Client: The target is a type II toxin-antitoxin system PemK/MazF family toxin from Alphaproteobacteria.

Target sequence: MALRFHPKRGAVLVCNFDTGFEVPEMVKRRPVIVVSPRHRTRHGLCTVVPLSTTPPAQVCDYHCTVKLDLPAPWRAPEMWVKADMVATVGFHRLDLIATKRGKDGKRRYLNIRMDDEQLANVQRAMLHGLGLSHLTEDD

Starting minibinder: SGEVTEDDVVALGEQIRKLADKYLGRGKYAKLADEIHEIVDDGLPKVQLIADPKEKLKMAKKVKAAFDKLLAKVKAEIAKVQQ

This is the structural model for those sequences.
Amino acid sequence: MALRFHPKRGAVLVCNFDTGFEVPEMVKRRPVIVVSPRHRTRHGLCTVVPLSTTPPAQVCDYHCTVKLDLPAPWRAPEMWVKADMVATVGFHRLDLIATKRGKDGKRRYLNIRMDDEQLANVQRAMLHGLGLSHLTEDD
Amino acid sequence: SGEVTEDDVVALGEQIRKLADKYLGRGKYAKLADEIHEIVDDGLPKVQLIADPKEKLKMAKKVKAAFDKLLAKVKAEIAKVQQ
Repeated sequence: MALRFHPKRGAVLVCNFDTGFEVPEMVKRRPVIVVSPRHRTRHGLCTVVPLSTTPPAQVCDYHCTVKLDLPAPWRAPEMWVKADMVATVGFHRLDLIATKRGKDGKRRYLNIRMDDEQLANVQRAMLHGLGLSHLTEDD
Repeated sequence: SGEVTEDDVVALGEQIRKLADKYLGRGKYAKLADEIHEIVDDGLPKVQLIADPKEKLKMAKKVKAAFDKLLAKVKAEIAKVQQ
């Protein structure tokens, strides 16, 4: 179900990369972190980085991990943030994360958001991925 | 029926955003317009996050009432700016 509001920066959502994306771009439905704020004059878009349960073949400075309690198929002790794979997407690609149907037969939507430290780690990894490592050294 | 749906709340939120952008979106009022957008973006997920149809309609009615008050305040602020 497409998102009907602008998500907060740090929100964790599902992004559909099935249409218009091709390997080696991100493909499939994946959890993502919203890394852009709302911009008043830009409607229906946000910028995201993907999460994966699979570690990268080689861990680089544009990778980091976060601990999230996500339902299957993304349940893992830690999620890998691939902060080099930045994409700006429309809300039509974004869904709320839903649990499997519980004991009462009902799904629940999750409202997961990074804390400030988690978001700062993601942002630092993004700067490395953009070739802006010198900006991670400011006090 | 006469029930308030999620679509009704989304449409009301869009009306509020459009008025805020048109009349409050420039100069010294831009921060007020940003706050209005944030209130709308805080209200809409309260409805969308509810999966149960009956509970969703109850929340939609509640959020619509809050958005009706917001719309009245936005119109009052617009009237001040136009004077």

Consultant: Every structure and binding verdict here is a computed prediction, not a measurement.

Client: Is the Q48M variant better, worse, or the same as the starting design for binding the target?

Consultant: Worse, by prediction. Gln48, on the binder's second helix, hydrogen-bonds to the backbone of target Ala2 and Arg4 and rests against Arg4, Phe5 and Leu96. Methionine lacks the amide for those bonds, but it cannot be placed reliably, so the cause is uncertain.

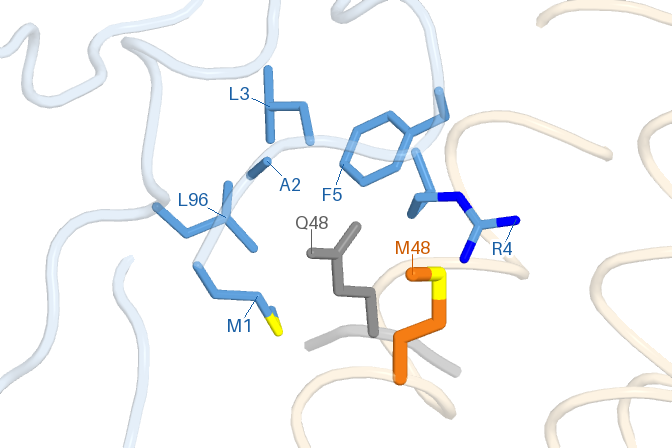
Q48M, with the old side chain gray, the new one orange, and target residues including Ala2, Arg4 and Phe5 blue. The close-ups each come from a single predicted structure, whose polar contacts are dashed; the text counts only contacts that most of the models share.

Client: Would you keep the P45Q variant or drop it?

Consultant: Keep it; predicted binding improves greatly, making it the incumbent. On the second helix, glutamine preserves proline's contact with target Phe5 and adds a hydrogen bond to target Asn111, though binder Leu44 leaves Phe5. The new bond may help, as may removing a proline from a helix.

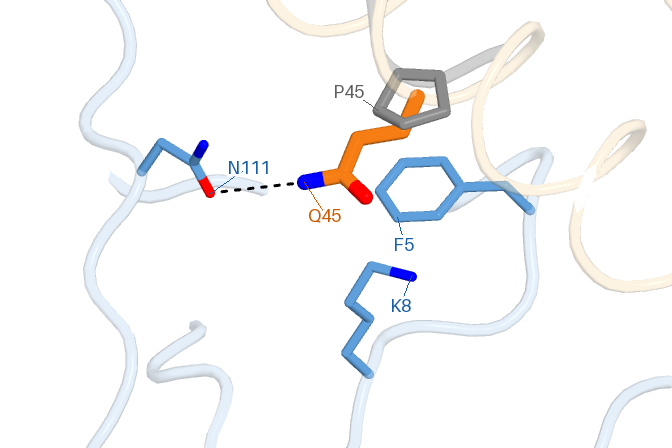
P45Q beside target Phe5, Lys8 and Asn111.

Client: Is this binder improved by Q48L/A51D?

Consultant: It appears not; modelled binding worsens sharply. Leu48 still meets target Arg4 and Phe5 but gives up the backbone bonds and contact with Leu3 and Leu96. In the binder's loop, Asp51 keeps alanine's contact with target Tyr109 and adds salt bridges to Arg101 and Arg107. These do not rescue the pair, and neither mutation can be blamed alone.

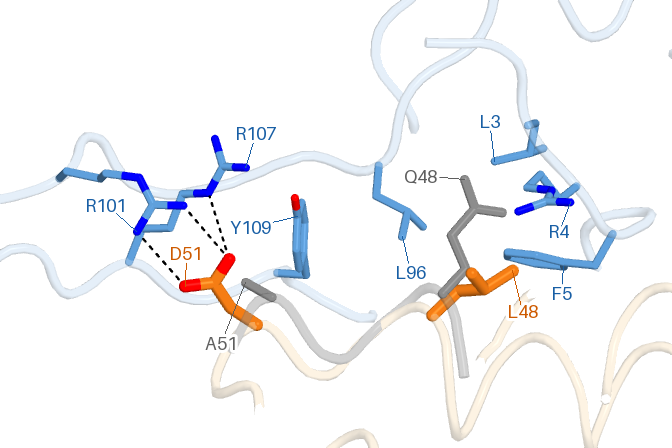
Q48L/A51D with target Arg4, Phe5, Arg101, Arg107 and Tyr109.

Client: How does R17Q/Q48I compare with the incumbent?

Consultant: It is predicted to be worse. Replacing Arg17 on the first helix removes a positive charge near target Arg38, which should ease repulsion. However, Ile48 loses the backbone bonds and retains only target Arg4 and Phe5 as partners, which may outweigh any relief.

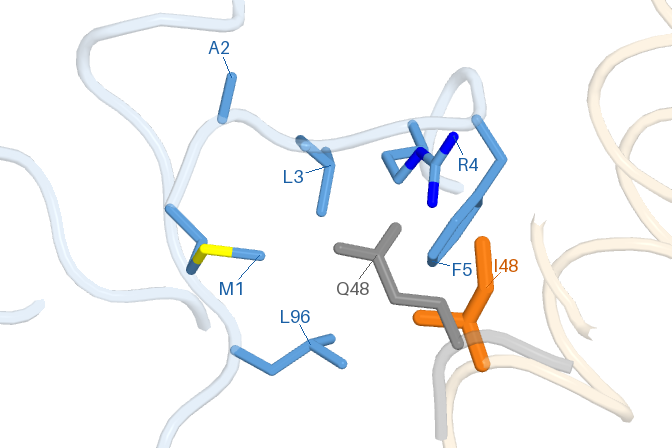
Q48I among target Ala2, Leu3, Arg4, Phe5 and Leu96.

Client: Should I keep A30R or drop it?

Consultant: Either way; predicted binding hardly shifts, so the incumbent stays. Ala30, on the second helix, only grazes target Arg40. Arginine makes fuller contact but brings like charges together, and the effects may cancel.

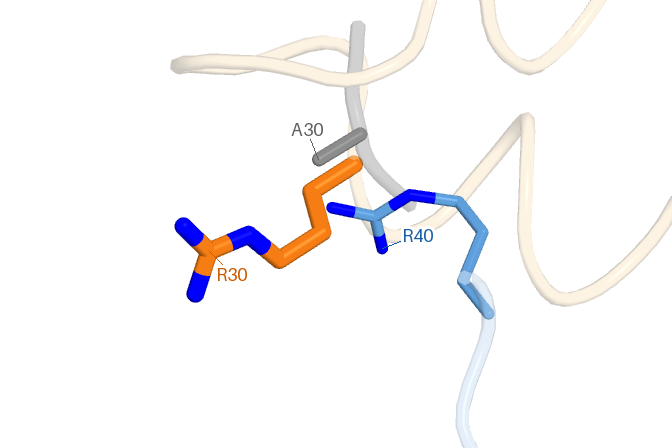
A30R next to target Arg40.

Client: Does G25Q/D34E improve the binder?

Consultant: It appears not; computed binding is about the same. Binder Gly25 hydrogen-bonds through its backbone to target Arg40, and binder Asp34 forms a salt bridge with it. Both links disappear, along with packing from binder Asp21 and His37, suggesting that this arrangement around Arg40 is dispensable.

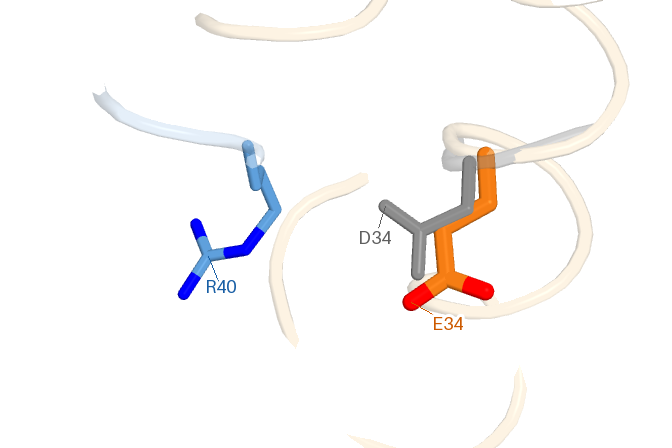
D34E near target Arg40.

Client: Is L49M/I50V better, worse, or the same?

Consultant: Better, by prediction, and it becomes the incumbent. At the end of the second helix, Met49 keeps leucine's contacts with target Leu96 and Asn111 and also reaches Tyr109. Binder loop position 50 only brushes that tyrosine, before and after. Flexible methionine settling against the aromatic ring is a plausible cause, but the mutations are not tested separately.

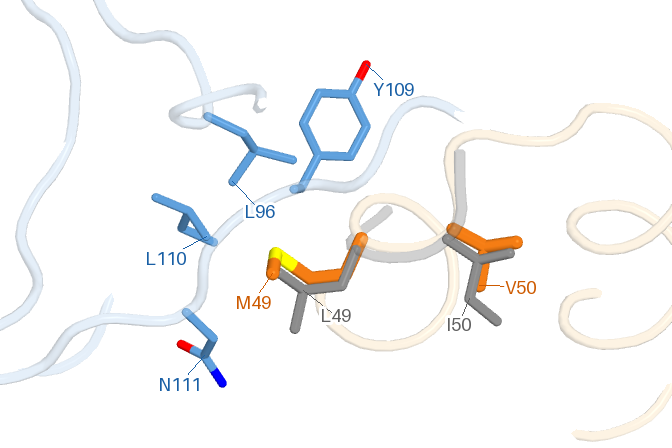
L49M/I50V with target Leu96, Tyr109, Leu110 and Asn111.

Client: Would you keep V10E/Q48Y?

Consultant: Drop it; predicted binding suffers. On the first helix, Glu10 lies against target Arg4 as valine does and adds a salt bridge. Tyr48 trades the backbone bonds for a hydrogen bond to target Asp95 and reaches target Tyr109, which binder Ala51 no longer contacts. The ring may be too bulky here, though its effect is not isolated.

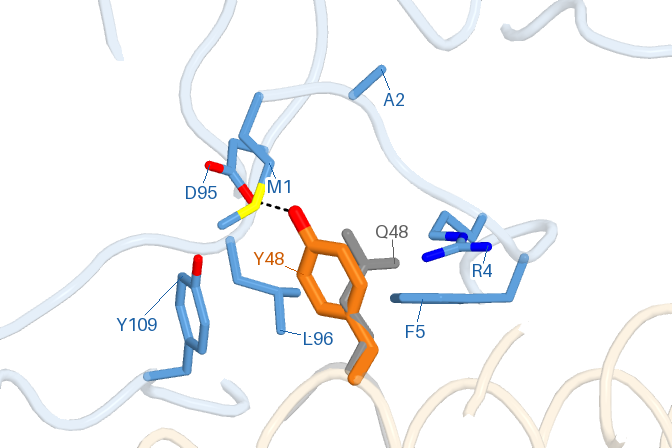
Q48Y among target Arg4, Phe5, Asp95, Leu96 and Tyr109.

Client: Is the binder improved by D34E alone?

Consultant: It appears not; the prediction scarcely changes. Glutamate keeps the charge on the second helix, but the longer side chain loses aspartate's salt bridge to target Arg40 and only skims Arg38 and Arg40. That bridge again seems to contribute little.

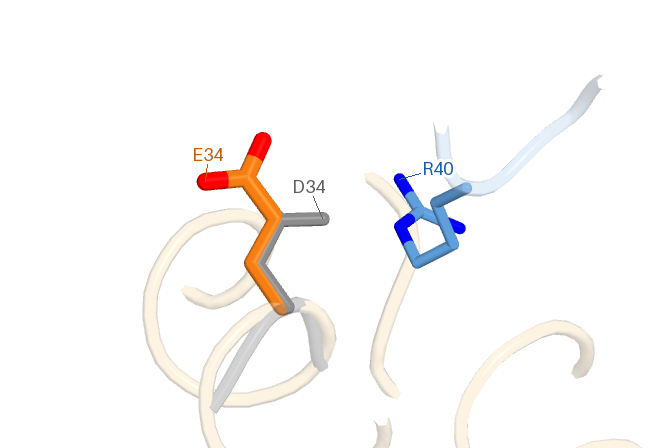
D34E beside target Arg40.

Client: Where does D21S/D41T stand against the incumbent?

Consultant: Far worse in predicted binding. Asp41, on the second helix, hydrogen-bonds to the backbone of target His6, pairs with Arg38 and lies against Phe5. Threonine retains only the Phe5 contact. On the first helix, Ser21 loses aspartate's contact with target Arg40, and binder Gly25 and His37 also let go of it. Either mutation could contribute.

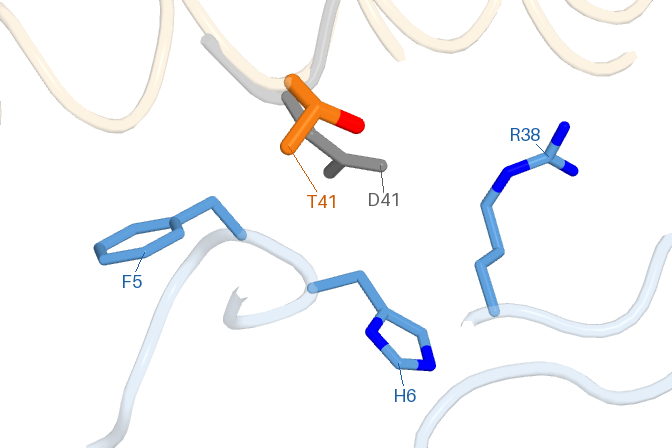
D41T with target Phe5, His6 and Arg38.

Client: Is D7P one to keep or drop?

Consultant: Drop it; modelled binding weakens. Asp7, on the first helix, forms a salt bridge with target Arg4, whereas proline makes no lasting contact. Losing the charge probably hurts, and proline may also disturb the helix.

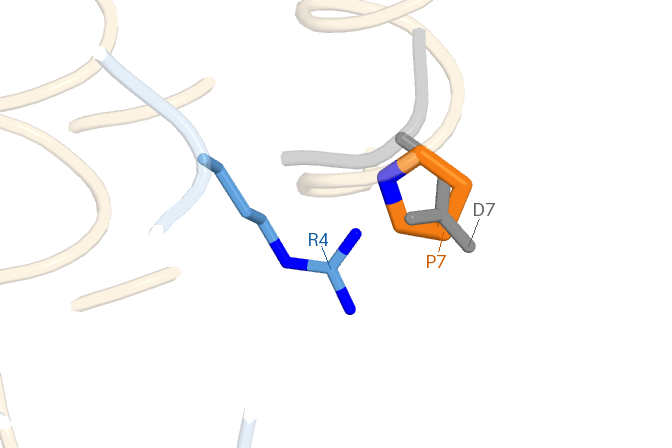
D7P near target Arg4.

Client: Does Q48L/M49S improve the binder?

Consultant: It appears not; predicted binding falls steeply. Leu48 again loses the backbone bonds and contact with target Leu3 and Leu96. Little Ser49 hardly reaches target Leu96 and Tyr109, which methionine covers. Together they probably leave this hydrophobic patch poorly filled.

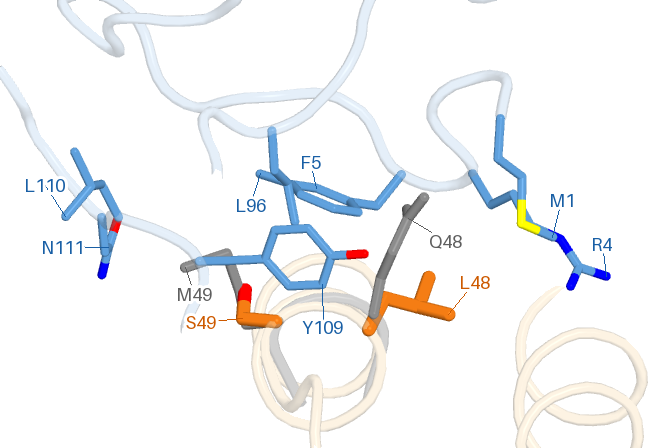
Q48L/M49S with target Arg4, Phe5, Leu96, Tyr109 and Asn111.

Client: Is Q48V better, worse, or the same as the incumbent?

Consultant: About the same, by prediction, so Gln48 stays. Valine contacts only target Phe5 and makes no backbone bonds, so their loss cannot fully explain the earlier results. Binder Met49 now reaches Phe5 too, perhaps compensating in the room a smaller neighbor leaves. Binder Glu6 pairs with target Arg4, but that also happens in variants that fare worse.

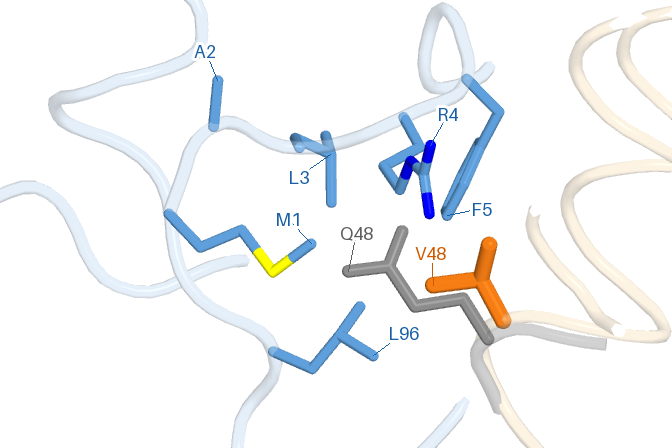
Q48V among target Ala2, Leu3, Arg4, Phe5 and Leu96.

Client: Would you keep or drop Q48E?

Consultant: Drop it; computed binding suffers. Glutamate keeps a hydrogen bond to the backbone of target Arg4 but loses the bond to Ala2 and the contact with Leu96. Though shaped like glutamine, it cannot donate a hydrogen bond, and its charge may be costly to bury beside target Leu3 and Phe5.

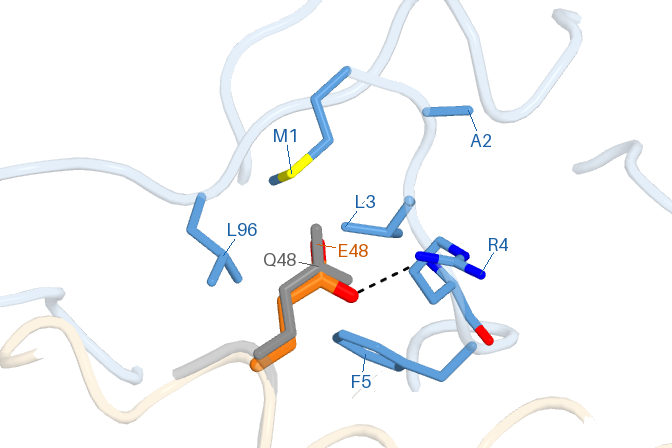
Q48E with target Ala2, Leu3, Arg4, Phe5 and Leu96.

Client: Is this binder improved by Q45N?

Consultant: It appears not; predicted binding worsens. Asparagine still touches target Phe5 but loses the hydrogen bond to target Asn111, probably because it is a carbon shorter. Some packing against target Arg38 and Arg40 also goes, so the cost may extend beyond that bond.

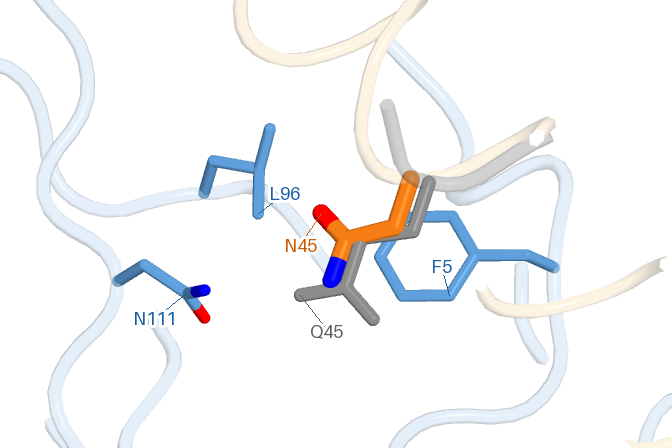
Q45N beside target Phe5, Leu96 and Asn111.

Client: How does D41V compare with the incumbent?

Consultant: It is predicted to be far worse. Valine can form neither aspartate's hydrogen bond to the target His6 backbone nor its salt bridge with Arg38, and it only grazes Phe5 and His6. This single mutation shows the importance of binder Asp41, which D21S/D41T could only suggest.

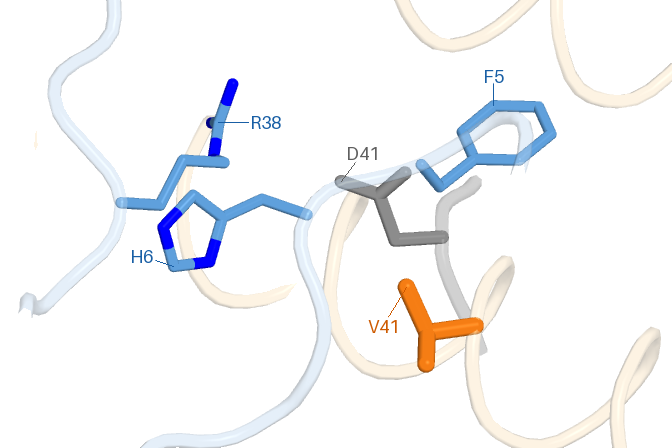
D41V with target Phe5, His6 and Arg38.

Client: Should I keep the H37W variant or drop it?

Consultant: Keep it; modelled binding improves, and it is the new incumbent. On the second helix, His37 lies against target Arg38 and Arg40, while tryptophan spans Arg40 and His43, where its broad ring plausibly covers more surface. Target Arg38 switches its salt bridge from binder Asp41 to Glu38 and Asp42, and the backbone of binder Ala30 bonds to target Arg40. The gain comes despite binder Gln45 losing its bond to target Asn111.

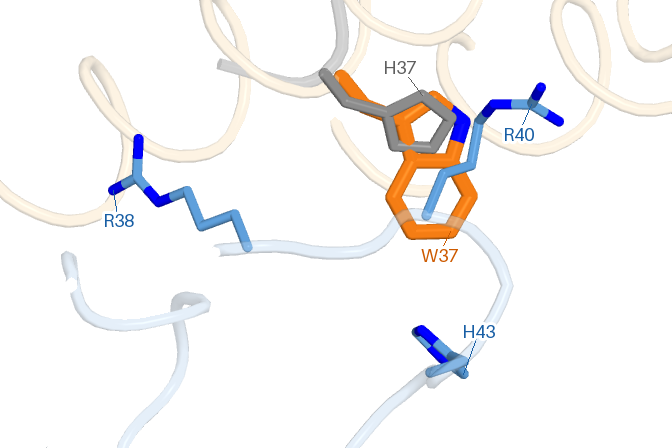
H37W beside target Arg38, Arg40 and His43.

Client: Does Q48V improve this new incumbent?

Consultant: It appears not; expected binding is about level, and Gln48 remains. Valine again gives up the backbone bonds and touches only target Phe5, while binder Met49 gains contact with that ring and binder Glu6 pairs with target Arg4. The same compensation may be at work.

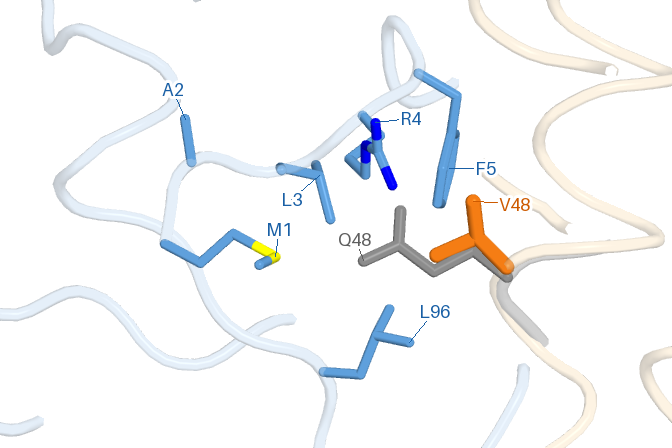
Q48V with target Ala2, Arg4, Phe5 and Leu96.

Client: Is E38M better, worse, or the same?

Consultant: The same, near enough, in predicted binding, so Glu38 stays on the second helix. Methionine loses the salt bridge to target Arg38 and scarcely reaches it, while binder Arg17 gains a hydrogen bond to target His43. The bridge may be expendable because binder Asp42 also pairs with Arg38.

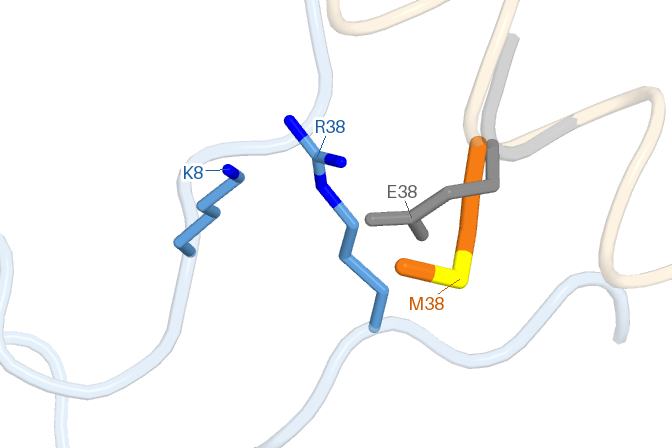
E38M near target Lys8 and Arg38.

Client: Which design comes out best overall?

Consultant: The one carrying P45Q, L49M/I50V and H37W. It is predicted to bind far better than the start, and its interface is modelled with confidence.

Final sequence: SGEVTEDDVVALGEQIRKLADKYLGRGKYAKLADEIWEIVDDGLQKVQMVADPKEKLKMAKKVKAAFDKLLAKVKAEIAKVQQ

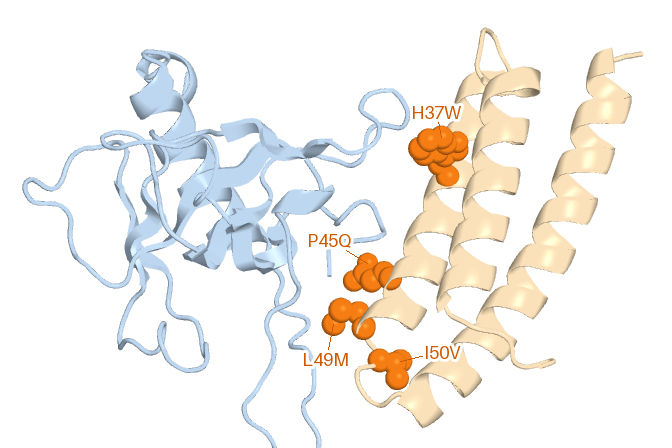
The final complex, with the target pale blue, the binder pale orange, and side chains that differ from the start as orange spheres.

Client: What does this target want from a binder?

Consultant: The predictions favor acidic side chains facing its basic loops. The clearest case is binder Asp41, which bonds to the target His6 backbone, followed by binder Asp7 opposite target Arg4. The salt bridges from binder positions 34 and 38 seem optional, and a large aromatic at 37 is favored against target Arg40 and His43.

Around target Phe5, Leu96 and Tyr109, they favor glutamine at binder position 45, methionine at 49 together with valine at 50, and glutamine at 48, where only valine among the replacements tried holds level.

They argue against proline at 7 or 45, asparagine at 45, removing the aspartate at 41, and methionine or glutamate at 48. Leucine, isoleucine or tyrosine at 48 and serine at 49 also look unfavorable, though that evidence comes only from paired mutations.